# Side-chain changes in a minibinder against Enhancer of rudimentary homolog

Target, Enhancer of rudimentary homolog from Chlorella desiccata: MAAKGGAQGAGNPPATNSHTIVLVQPTIDKYTRTFYDFGTLSEALAGICDLFENRLRELNRSSGLVELRYEVADLFRFVDSLPDLSMLILDPNSRQYKPFGKNFIKNQLFRHCQELRRE

Starting binder, 68 residues: MRRRGNATLDNLIRLVRRAAEILGGDPEGLKAVVAILVDFAEEAGLDTKELAEELEKVIEEVKRARKQ

Predicted structure:
């Protein structure tokens, strides 16, 4: 049986077509705060992965690494290390943006990485 | 008068305009998200008075367009 990994008996995941705003403070310097927006939650999660990968490239600049390899746990440590990170996700029912913090984002990143592995 | 840090302000204004388009011109939904963004910008040290003035212009534009 080709099983679709579905969570049942728990809250449904947010709609993937929801406009998503990422609010981030990448360093302890509050002036580094910035915003990104994406047409979908999946794109926003990919954007956070891009932030992490860009950080890895910066840290490995002198080593000449071409291929980046990391585990989901490394991504989670990155998220936890950010002084601030949150999302505003458009709720399709209320048509209002709802705020979500790091724990929600890490859960969504886990799902996102599982989806990429199913390619 | 010139502001070296205005890149973040401009980014916020563009973001609010995109949210306005997505909300279909609903001013109450737009006001709610603007309040969150202004609070975040205040933490970043941006001039929230200037930001609020620009965002009120966006909200008024949305109201005017919706009445048509």
């Amino acid at each position: 049986m080709a099983a679709k990994g579905g969570a049942q008996g728990a809250g449904n995941p947010p709609a993937t077509n929801s406009h998503t705003i990422v609010l981030v403070q990448p360093t302890i310097d509050k002036y580094t705060r910035t915003f990104y927006d994406f047409g979908t939650l999946s794109e926003a999660l990919a954007g956070i992965c891009d932030l992490f990968e860009n950080r890895l490239r910066e840290l490995n600049r002198s080593s000449g690494l071409v291929e980046l390899r990391y585990e989901v746990a490394d991504l989670f440590r990155f998220v936890d290390s950010l002084p601030d990170l949150s999302m505003l996700i458009l709720d399709p029912n209320s048509r209002q943006y709802k705020p979500f913090g790091k724990n929600f984002i890490k859960n969504q990143l886990f799902r996102h990485c599982q989806e990429l592995r199913r390619e | 008068m010139r502001r070296r840090g205005n890149a973040t302000l401009d980014n916020l204004i563009r973001l609010v305009r995109r949210a306005a388009e997505i909300l279909g011109g609903d001013p109450e939904g737009l006001k709610a998200v603007v309040a969150i963004l202004v609070d975040f910008a205040e933490e970043a040290g941006l001039d929230t008075k200037e930001l609020a003035e620009e965002l009120e212009k966006v909200i008024e534009e949305v109201k005017r367009a919706r009445k048509q």

The site is mainly a face of the target's β-strands, where I21, L23, F35, L88 and Y97 offer a hydrophobic surface alongside H19, R33 and D37. The binder covers it with its first and second helices. All structures and effects on binding described here are computed predictions, not measurements. Changes always refer to binder residues, and the first lead is the starting binder.

## Step 1. R18→E

Binder R18, in the first helix, lies against target D37 and forms a salt bridge with it. With glutamate in its place, the modelled interaction gets weaker. E18 puts a negative charge close to D37, probably turning attraction into repulsion. R18 stays.

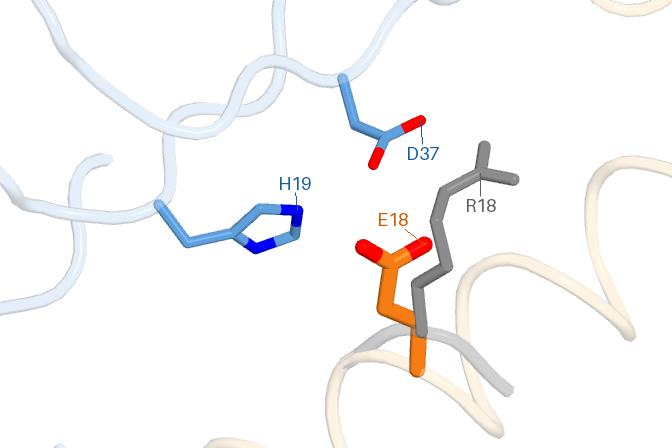
R18→E beside target H19 and D37, with the old side chain gray, the new one orange and target residues blue, as in all close-ups. In every panel, a dashed line is a polar contact in that particular model; the text follows the consensus of the predictions, so the two can differ.

## Step 2. F40→Y

In the second helix, binder F40 rests against target L23, R33 and F35. Tyrosine makes the modelled interaction stronger. Y40 keeps those contacts and adds hydrogen bonds to target D84 and the backbone of V24 and Q25, while its own backbone bonds to R33. Binder R14 also gains a salt bridge with target D37. The hydroxyl likely satisfies polar groups at the edge of the hydrophobic patch without sacrificing the ring's fit. This design becomes the current lead.

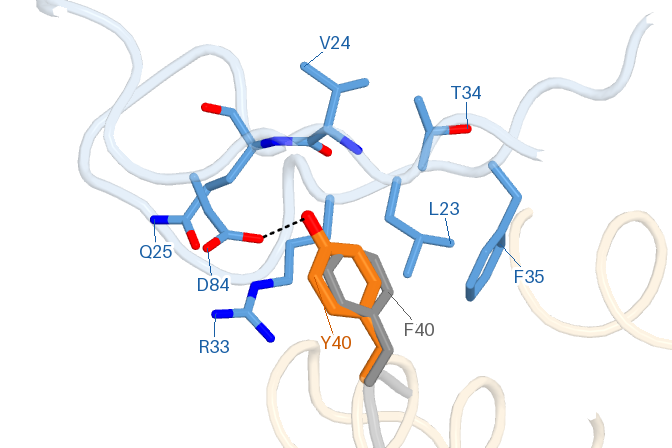
F40→Y with target L23, V24, Q25, R33, T34, F35 and D84.

## Step 3. G5→Y

Binder G5, in a short N-terminal strand, has no consistent contact with the target. The modelled interaction weakens when it becomes tyrosine. Y5 only grazes target R33 and T34, while binder N11 loses its hydrogen bond to the target F35 backbone and R14 its salt bridge. The ring may disturb its neighbours for little return, and the change is dropped.

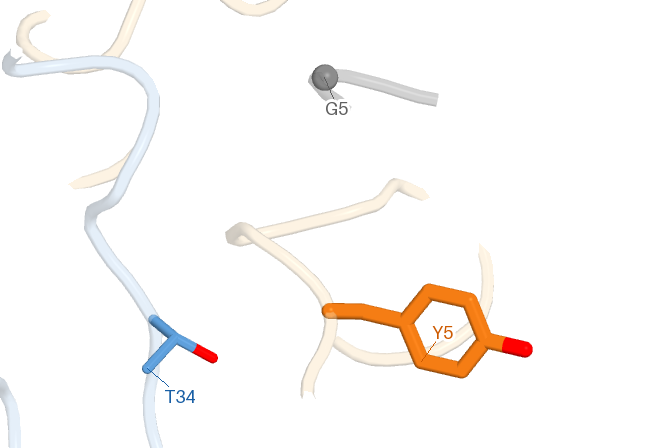
G5→Y near target T34, with the old binder overlaid on the new pose.

## Step 4. D26→N

Binder D26 sits in the loop between the first two helices, without a lasting target contact. Asparagine leaves the modelled interaction about the same. N26 hydrogen-bonds to the backbone of target R95, but binder R18 loses its salt bridge with D37, so gain and loss may cancel. The current lead keeps D26.

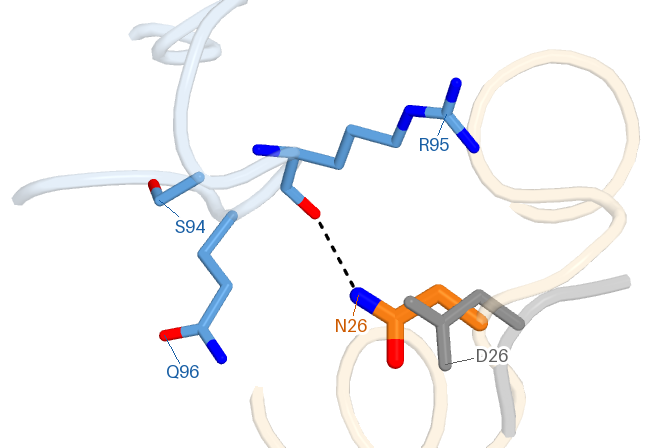
D26→N with target S94, R95 and Q96.

## Step 5. N11→D/Y40→F/A44→P

Binder N11, in the first helix, hydrogen-bonds to the target F35 backbone. Y40 makes the contacts from step 2, and A44 touches target R33. Together these changes give a weaker modelled interaction.

D11 merely rests against F35, F40 lacks the hydroxyl's bonds, and P44 meets target Y31. Binder E43 loses its salt bridge with R33, and R14 its bridge with D37. Removing the hydroxyl plausibly contributes, as may a proline in the helix, but the effects cannot be separated. None of the changes is kept.

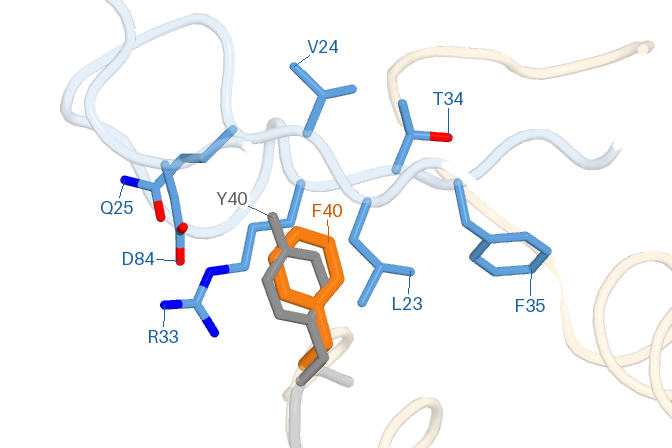
Y40→F with target L23, V24, Q25, R33, T34, F35 and D84.

## Step 6. R4→H

Binder R4, in the N-terminal strand, does not regularly reach the target. With histidine, the modelled interaction is essentially unchanged. H4 makes no consistent contact either, and the accompanying loss of the bridge from binder R14 to target D37 has no evident cost. The current lead stands.

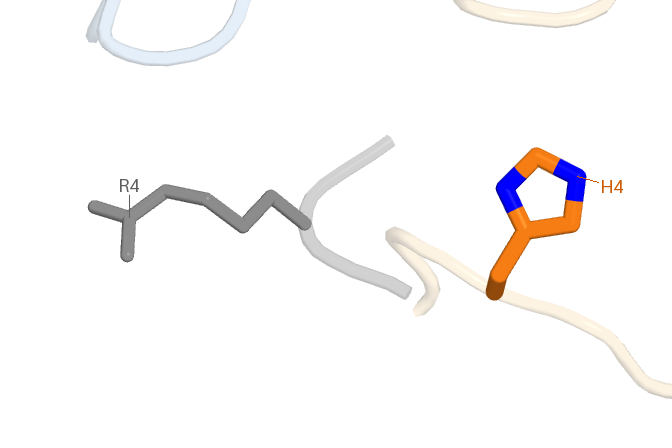
R4→H, with the old binder overlaid on the new pose and no target residue close enough to draw.

## Step 7. R18→F

Here phenylalanine replaces the binder arginine that pairs with target D37. The modelled interaction becomes far weaker, and the binder can no longer be placed reliably. A nonpolar ring is probably a poor neighbour for a carboxylate. The missing salt bridge alone seems insufficient as an explanation, since it also disappears in step 4 without a net penalty. R18 is retained.

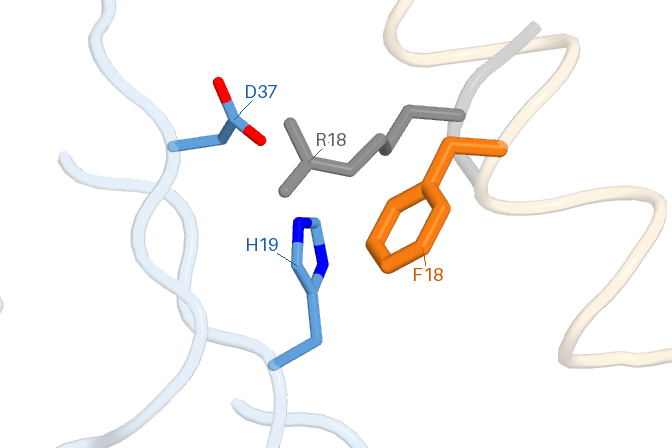
R18→F with target H19 and D37.

## Step 8. A7→L

Binder A7 lies in the loop before the first helix and makes no persistent target contact. Leucine strengthens the modelled interaction. L7 reaches target R33 and F35, likely covering nonpolar surface that alanine is too short to bury. Binder N11 trades its hydrogen bond for packing against F35, binder L37 loses touch with that ring, and the R14 salt bridge goes. L7 joins Y40 in the current lead.

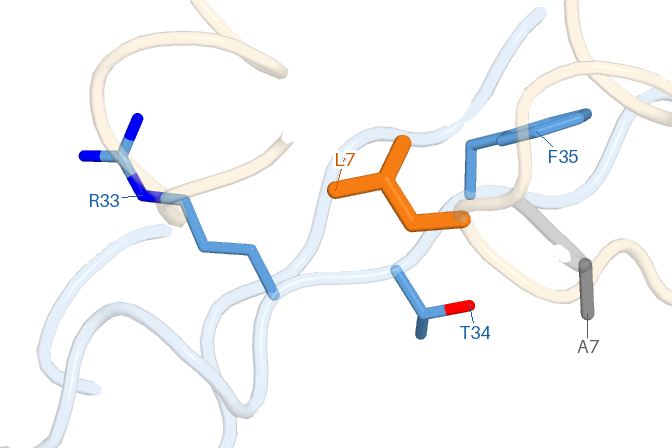
A7→L with target R33, T34 and F35, the old binder overlaid on the new pose.

## Step 9. R4→K/L15→V/Y40→W

Binder R4 stays clear of the target, while L15, in the first helix, nestles against target I21, F35 and D37. Y40 now contacts target L23 and R33 and bonds to the V24 backbone. The modelled interaction is weaker for this combination.

K4 brushes target Y31, and V15 keeps leucine's partners. W40 touches target L23, V24, R33 and D84 and bonds to the backbone of T34 instead of V24. Binder I22 loses a backbone hydrogen bond to target R95. The shorter valine or the larger indole may fit less well, though neither is tested alone. The set is discarded.

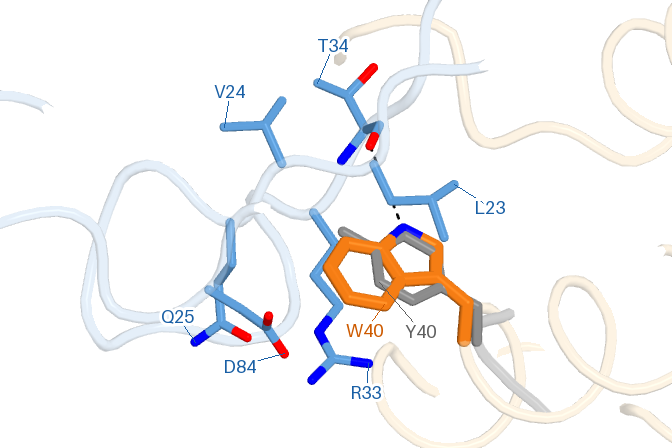
Y40→W with target L23, V24, Q25, R33, T34 and D84.

## Step 10. G5→L/Y40→V/E43→I

In the current lead, the backbone of binder G5 bonds to target T34, Y40 sits between target L23 and R33, and binder E43 forms a salt bridge with R33. Changing all three makes the modelled interaction far weaker, with no dependable bound arrangement. Losing both the aromatic ring and the acid around R33 is a plausible cause, although L5 may share the blame. Nothing is carried forward.

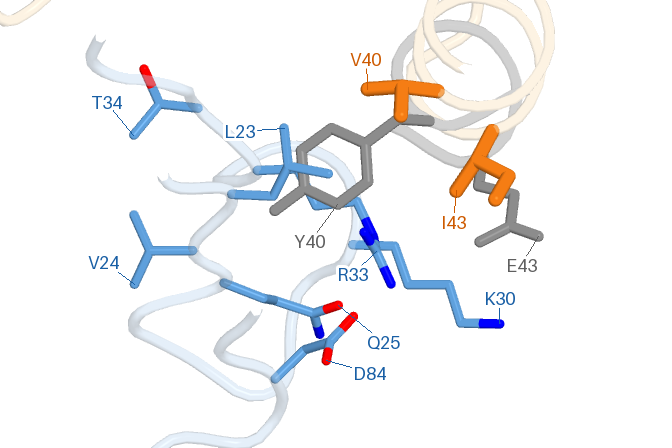
Y40→V and E43→I with target L23, V24, Q25, K30, R33, T34 and D84.

## Step 11. R2→A

Binder R2, in the N-terminal loop, leans on target F38. The modelled interaction holds roughly steady with alanine. A2 does not engage the target, and binder E43 no longer lies against R33, suggesting that neither lost contact contributes much. The current lead is unchanged.

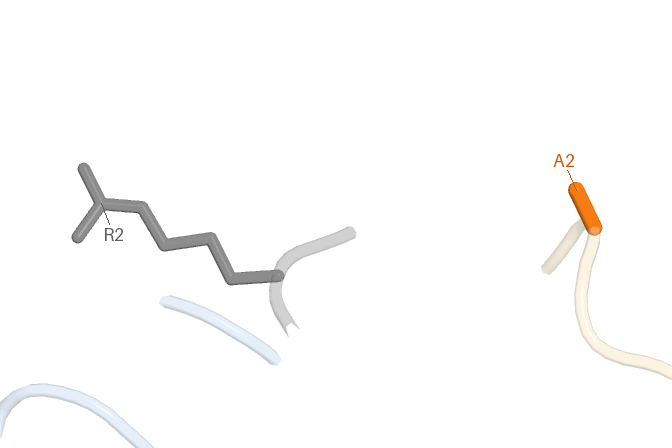
R2→A, with the old binder overlaid on the new pose and no target residue within drawing range.

## Step 12. R2→Y/D26→N/E53→K

Binder R2 touches target F38, D26 now skims target R95, and E53, in the third helix, is out of contact. With these changes the modelled interaction gets stronger.

N26 hydrogen-bonds to the R95 backbone, which its amide can do as a donor, whereas neither Y2 nor K53 consistently meets the target. Yet D26→N alone is neutral on an earlier lead (step 4), so the contacts do not fully explain the gain and no single change earns the credit. All three enter the current lead.

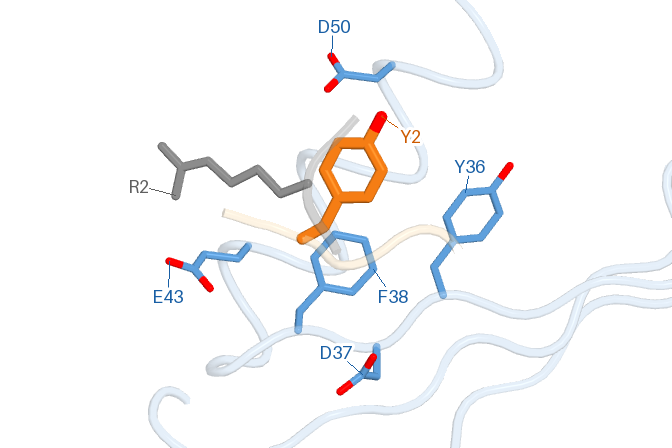
R2→Y with target Y36, D37, F38, E43 and D50.

## Step 13. G5→Y

Binder G5 makes only glancing contact with target T34 in this lead. Tyrosine gives a weaker modelled interaction, as in step 3. This time the backbone of Y5 bonds to T34 and to the F35 backbone, and the residue lies against F35. These added contacts do not account for the decline; perhaps the strand loses flexibility that suits this setting. G5 stays.

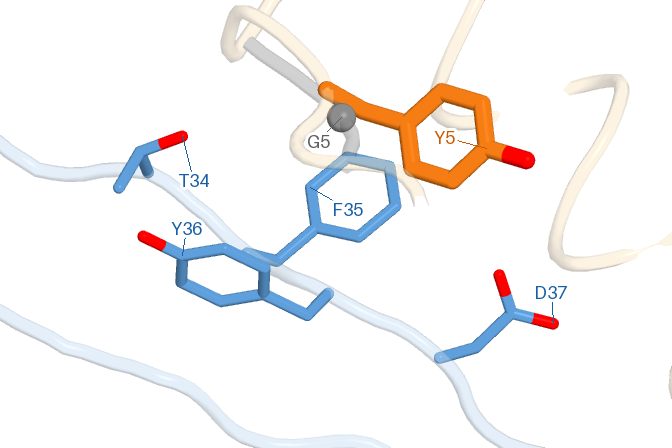
G5→Y with target T34, F35, Y36 and D37.

## Step 14. L7→Y

Binder L7 spans target R33 and F35. On its replacement by tyrosine, the modelled interaction weakens. Y7 keeps R33 and forms a backbone-to-backbone hydrogen bond with it, but leaves F35. Binder L23 also loses its packing with target R95, while binder L37 reaches target L23 and Y40 regains its bond to D84. Leucine's branched shape probably covers F35 better than the flat, polar-tipped ring does, and L7 is kept.

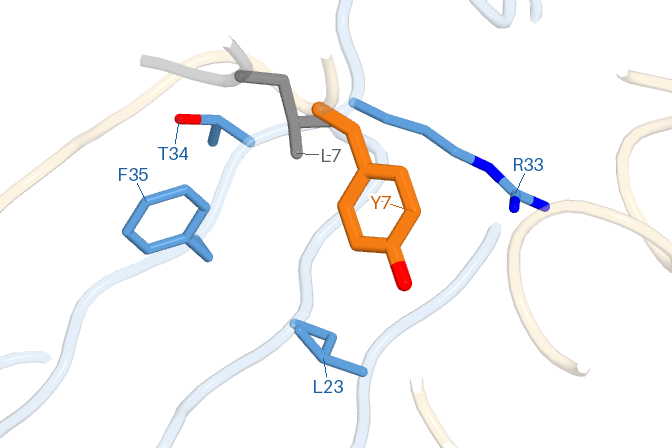
L7→Y with target L23, R33, T34 and F35.

## Step 15. R4→K

Binder R4 still has no regular partner on the target. Lysine makes no appreciable difference to the modelled interaction. K4 preserves the charge and only brushes target T34 and Y36, consistent with a tolerant, peripheral position. The current lead retains arginine.

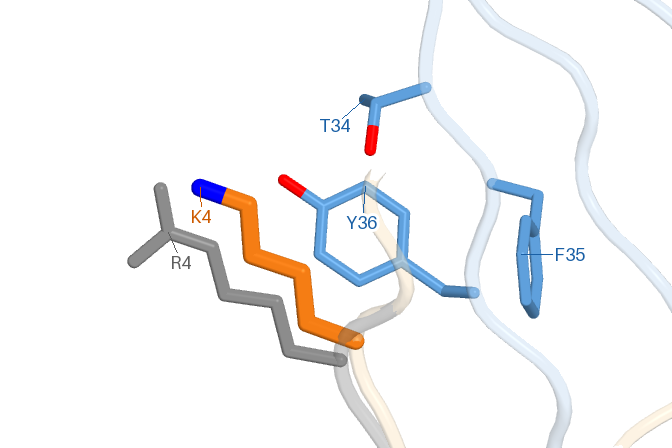
R4→K with target T34, F35 and Y36.

## Step 16. L37→F

Binder L37, in the second helix, is in light contact with target L23 and L88. Phenylalanine makes the modelled interaction far weaker and leaves the binder's placement uncertain. Light contact evidently need not mean spare room: the rigid ring may crowd the interface or disturb the packing of the binder's own helices. The change is rejected.

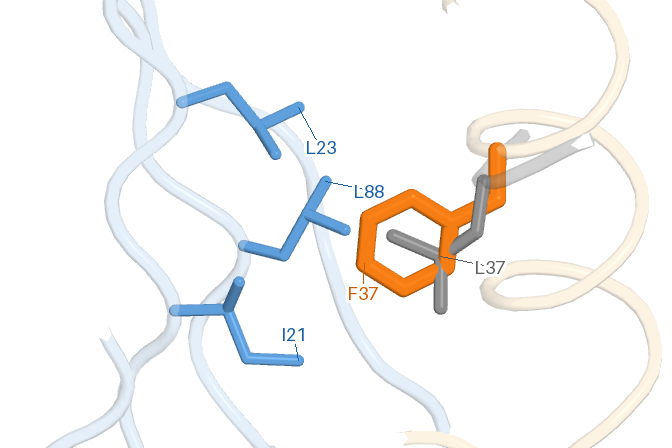
L37→F with target I21, L23 and L88.

## Step 17. L15→M

Binder L15 fits against target I21, F35 and D37. With methionine, the modelled interaction is far weaker. M15 touches the same residues, so the contacts alone give no explanation. Leucine's particular shape may matter, which would also fit the result for the valine-containing variant in step 9. L15 remains.

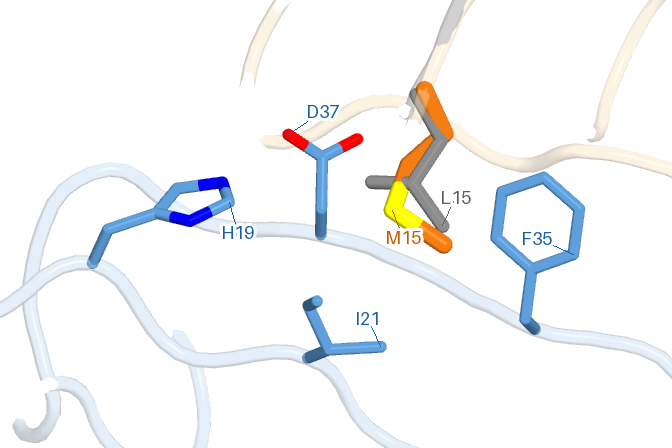
L15→M with target H19, I21, F35 and D37.

## Step 18. R3→I/L7→E/Y40→A

Binder R3, in the N-terminal strand, just reaches target Y36. L7 covers target R33 and F35, and Y40 contacts target L23, R33 and the V24 backbone. The modelled interaction gets far weaker, and no trustworthy complex emerges. Putting a charge beside F35 while removing the ring at position 40 likely undoes the gains of steps 2 and 8 and more, though individual shares are unknown. The current lead stands.

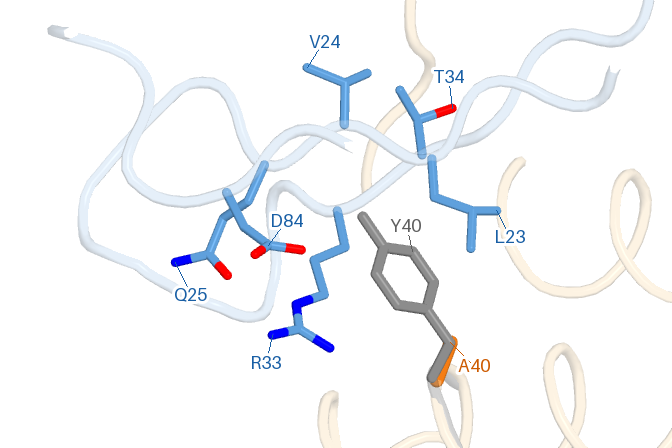
Y40→A with target L23, V24, Q25, R33, T34 and D84, the variant overlaid on the earlier design's pose.

## Step 19. R4→H/G5→Y/A32→P

Neither binder R4 nor A32, in the second helix, holds a target contact, and G5 grazes target T34. After these changes the modelled interaction is about the same.

H4 bonds to target T34 and rests on Y36. Y5 lies along target F35, Y36 and D37, with hydrogen bonds to T34, F35 and D37, and P32 skims target Y97. Binder V33, L37 and Y40 gain packing contacts, while binder N11, L15 and L23 lose some. The accompanying changes may offset the cost that Y5 carries alone, but the set brings no advantage and is not adopted.

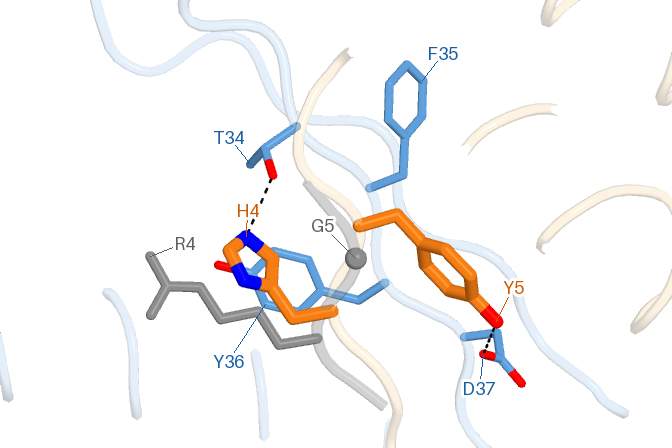
G5→Y and R4→H with target T34, F35, Y36 and D37.

## The resulting design

The best design is the lead from step 12, carrying R2→Y/A7→L/D26→N/F40→Y/E53→K. Its modelled interaction is far stronger than that of the starting binder, and its interface is predicted with confidence.

Final sequence: MYRRGNLTLDNLIRLVRRAAEILGGNPEGLKAVVAILVDYAEEAGLDTKELAKELEKVIEEVKRARKQ

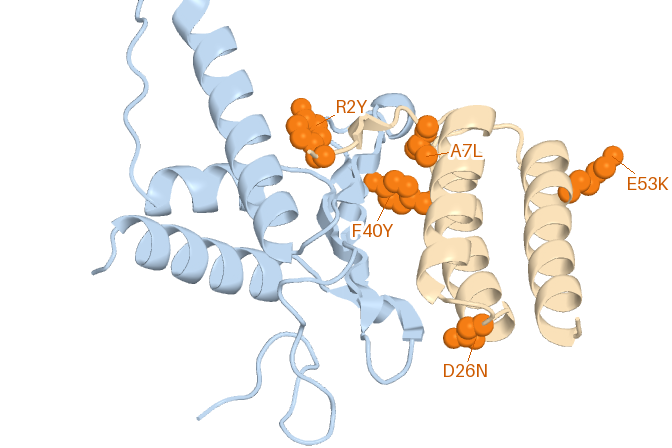
The whole final complex, with the target pale blue, the binder pale orange and side chains that differ from the start as orange spheres.

## What the predictions favor

The predictions favor closely fitted aliphatic side chains over the target's hydrophobic face. Binder L7, L12 and L15 surround target F35, with L15 also reaching I21, and leucine is the best residue tried at positions 7, 15 and 37. Binder A19, L23 and V33 cover target Y97, I22 meets H19, and I36 meets L88, although these positions and L12 are not varied.

Around that patch, complementary polar groups are favored. Tyrosine at binder position 40 combines a ring against target L23 and R33 with a hydrogen bond to the V24 backbone, and arginine at 18 suits target D37. Binder E43 pairs with target R33 and N26 bonds to the R95 backbone, but neither has a benefit demonstrated in isolation.

The predictions disfavor an acid or a nonpolar ring at binder position 18, methionine at 15, phenylalanine at 37, tyrosine at 7 and tyrosine introduced alone at 5. Every combination that removes Y40 also fares worse. Positions 2 and 4 appear tolerant, and extra contacts from the N-terminal strand do not by themselves improve predicted binding.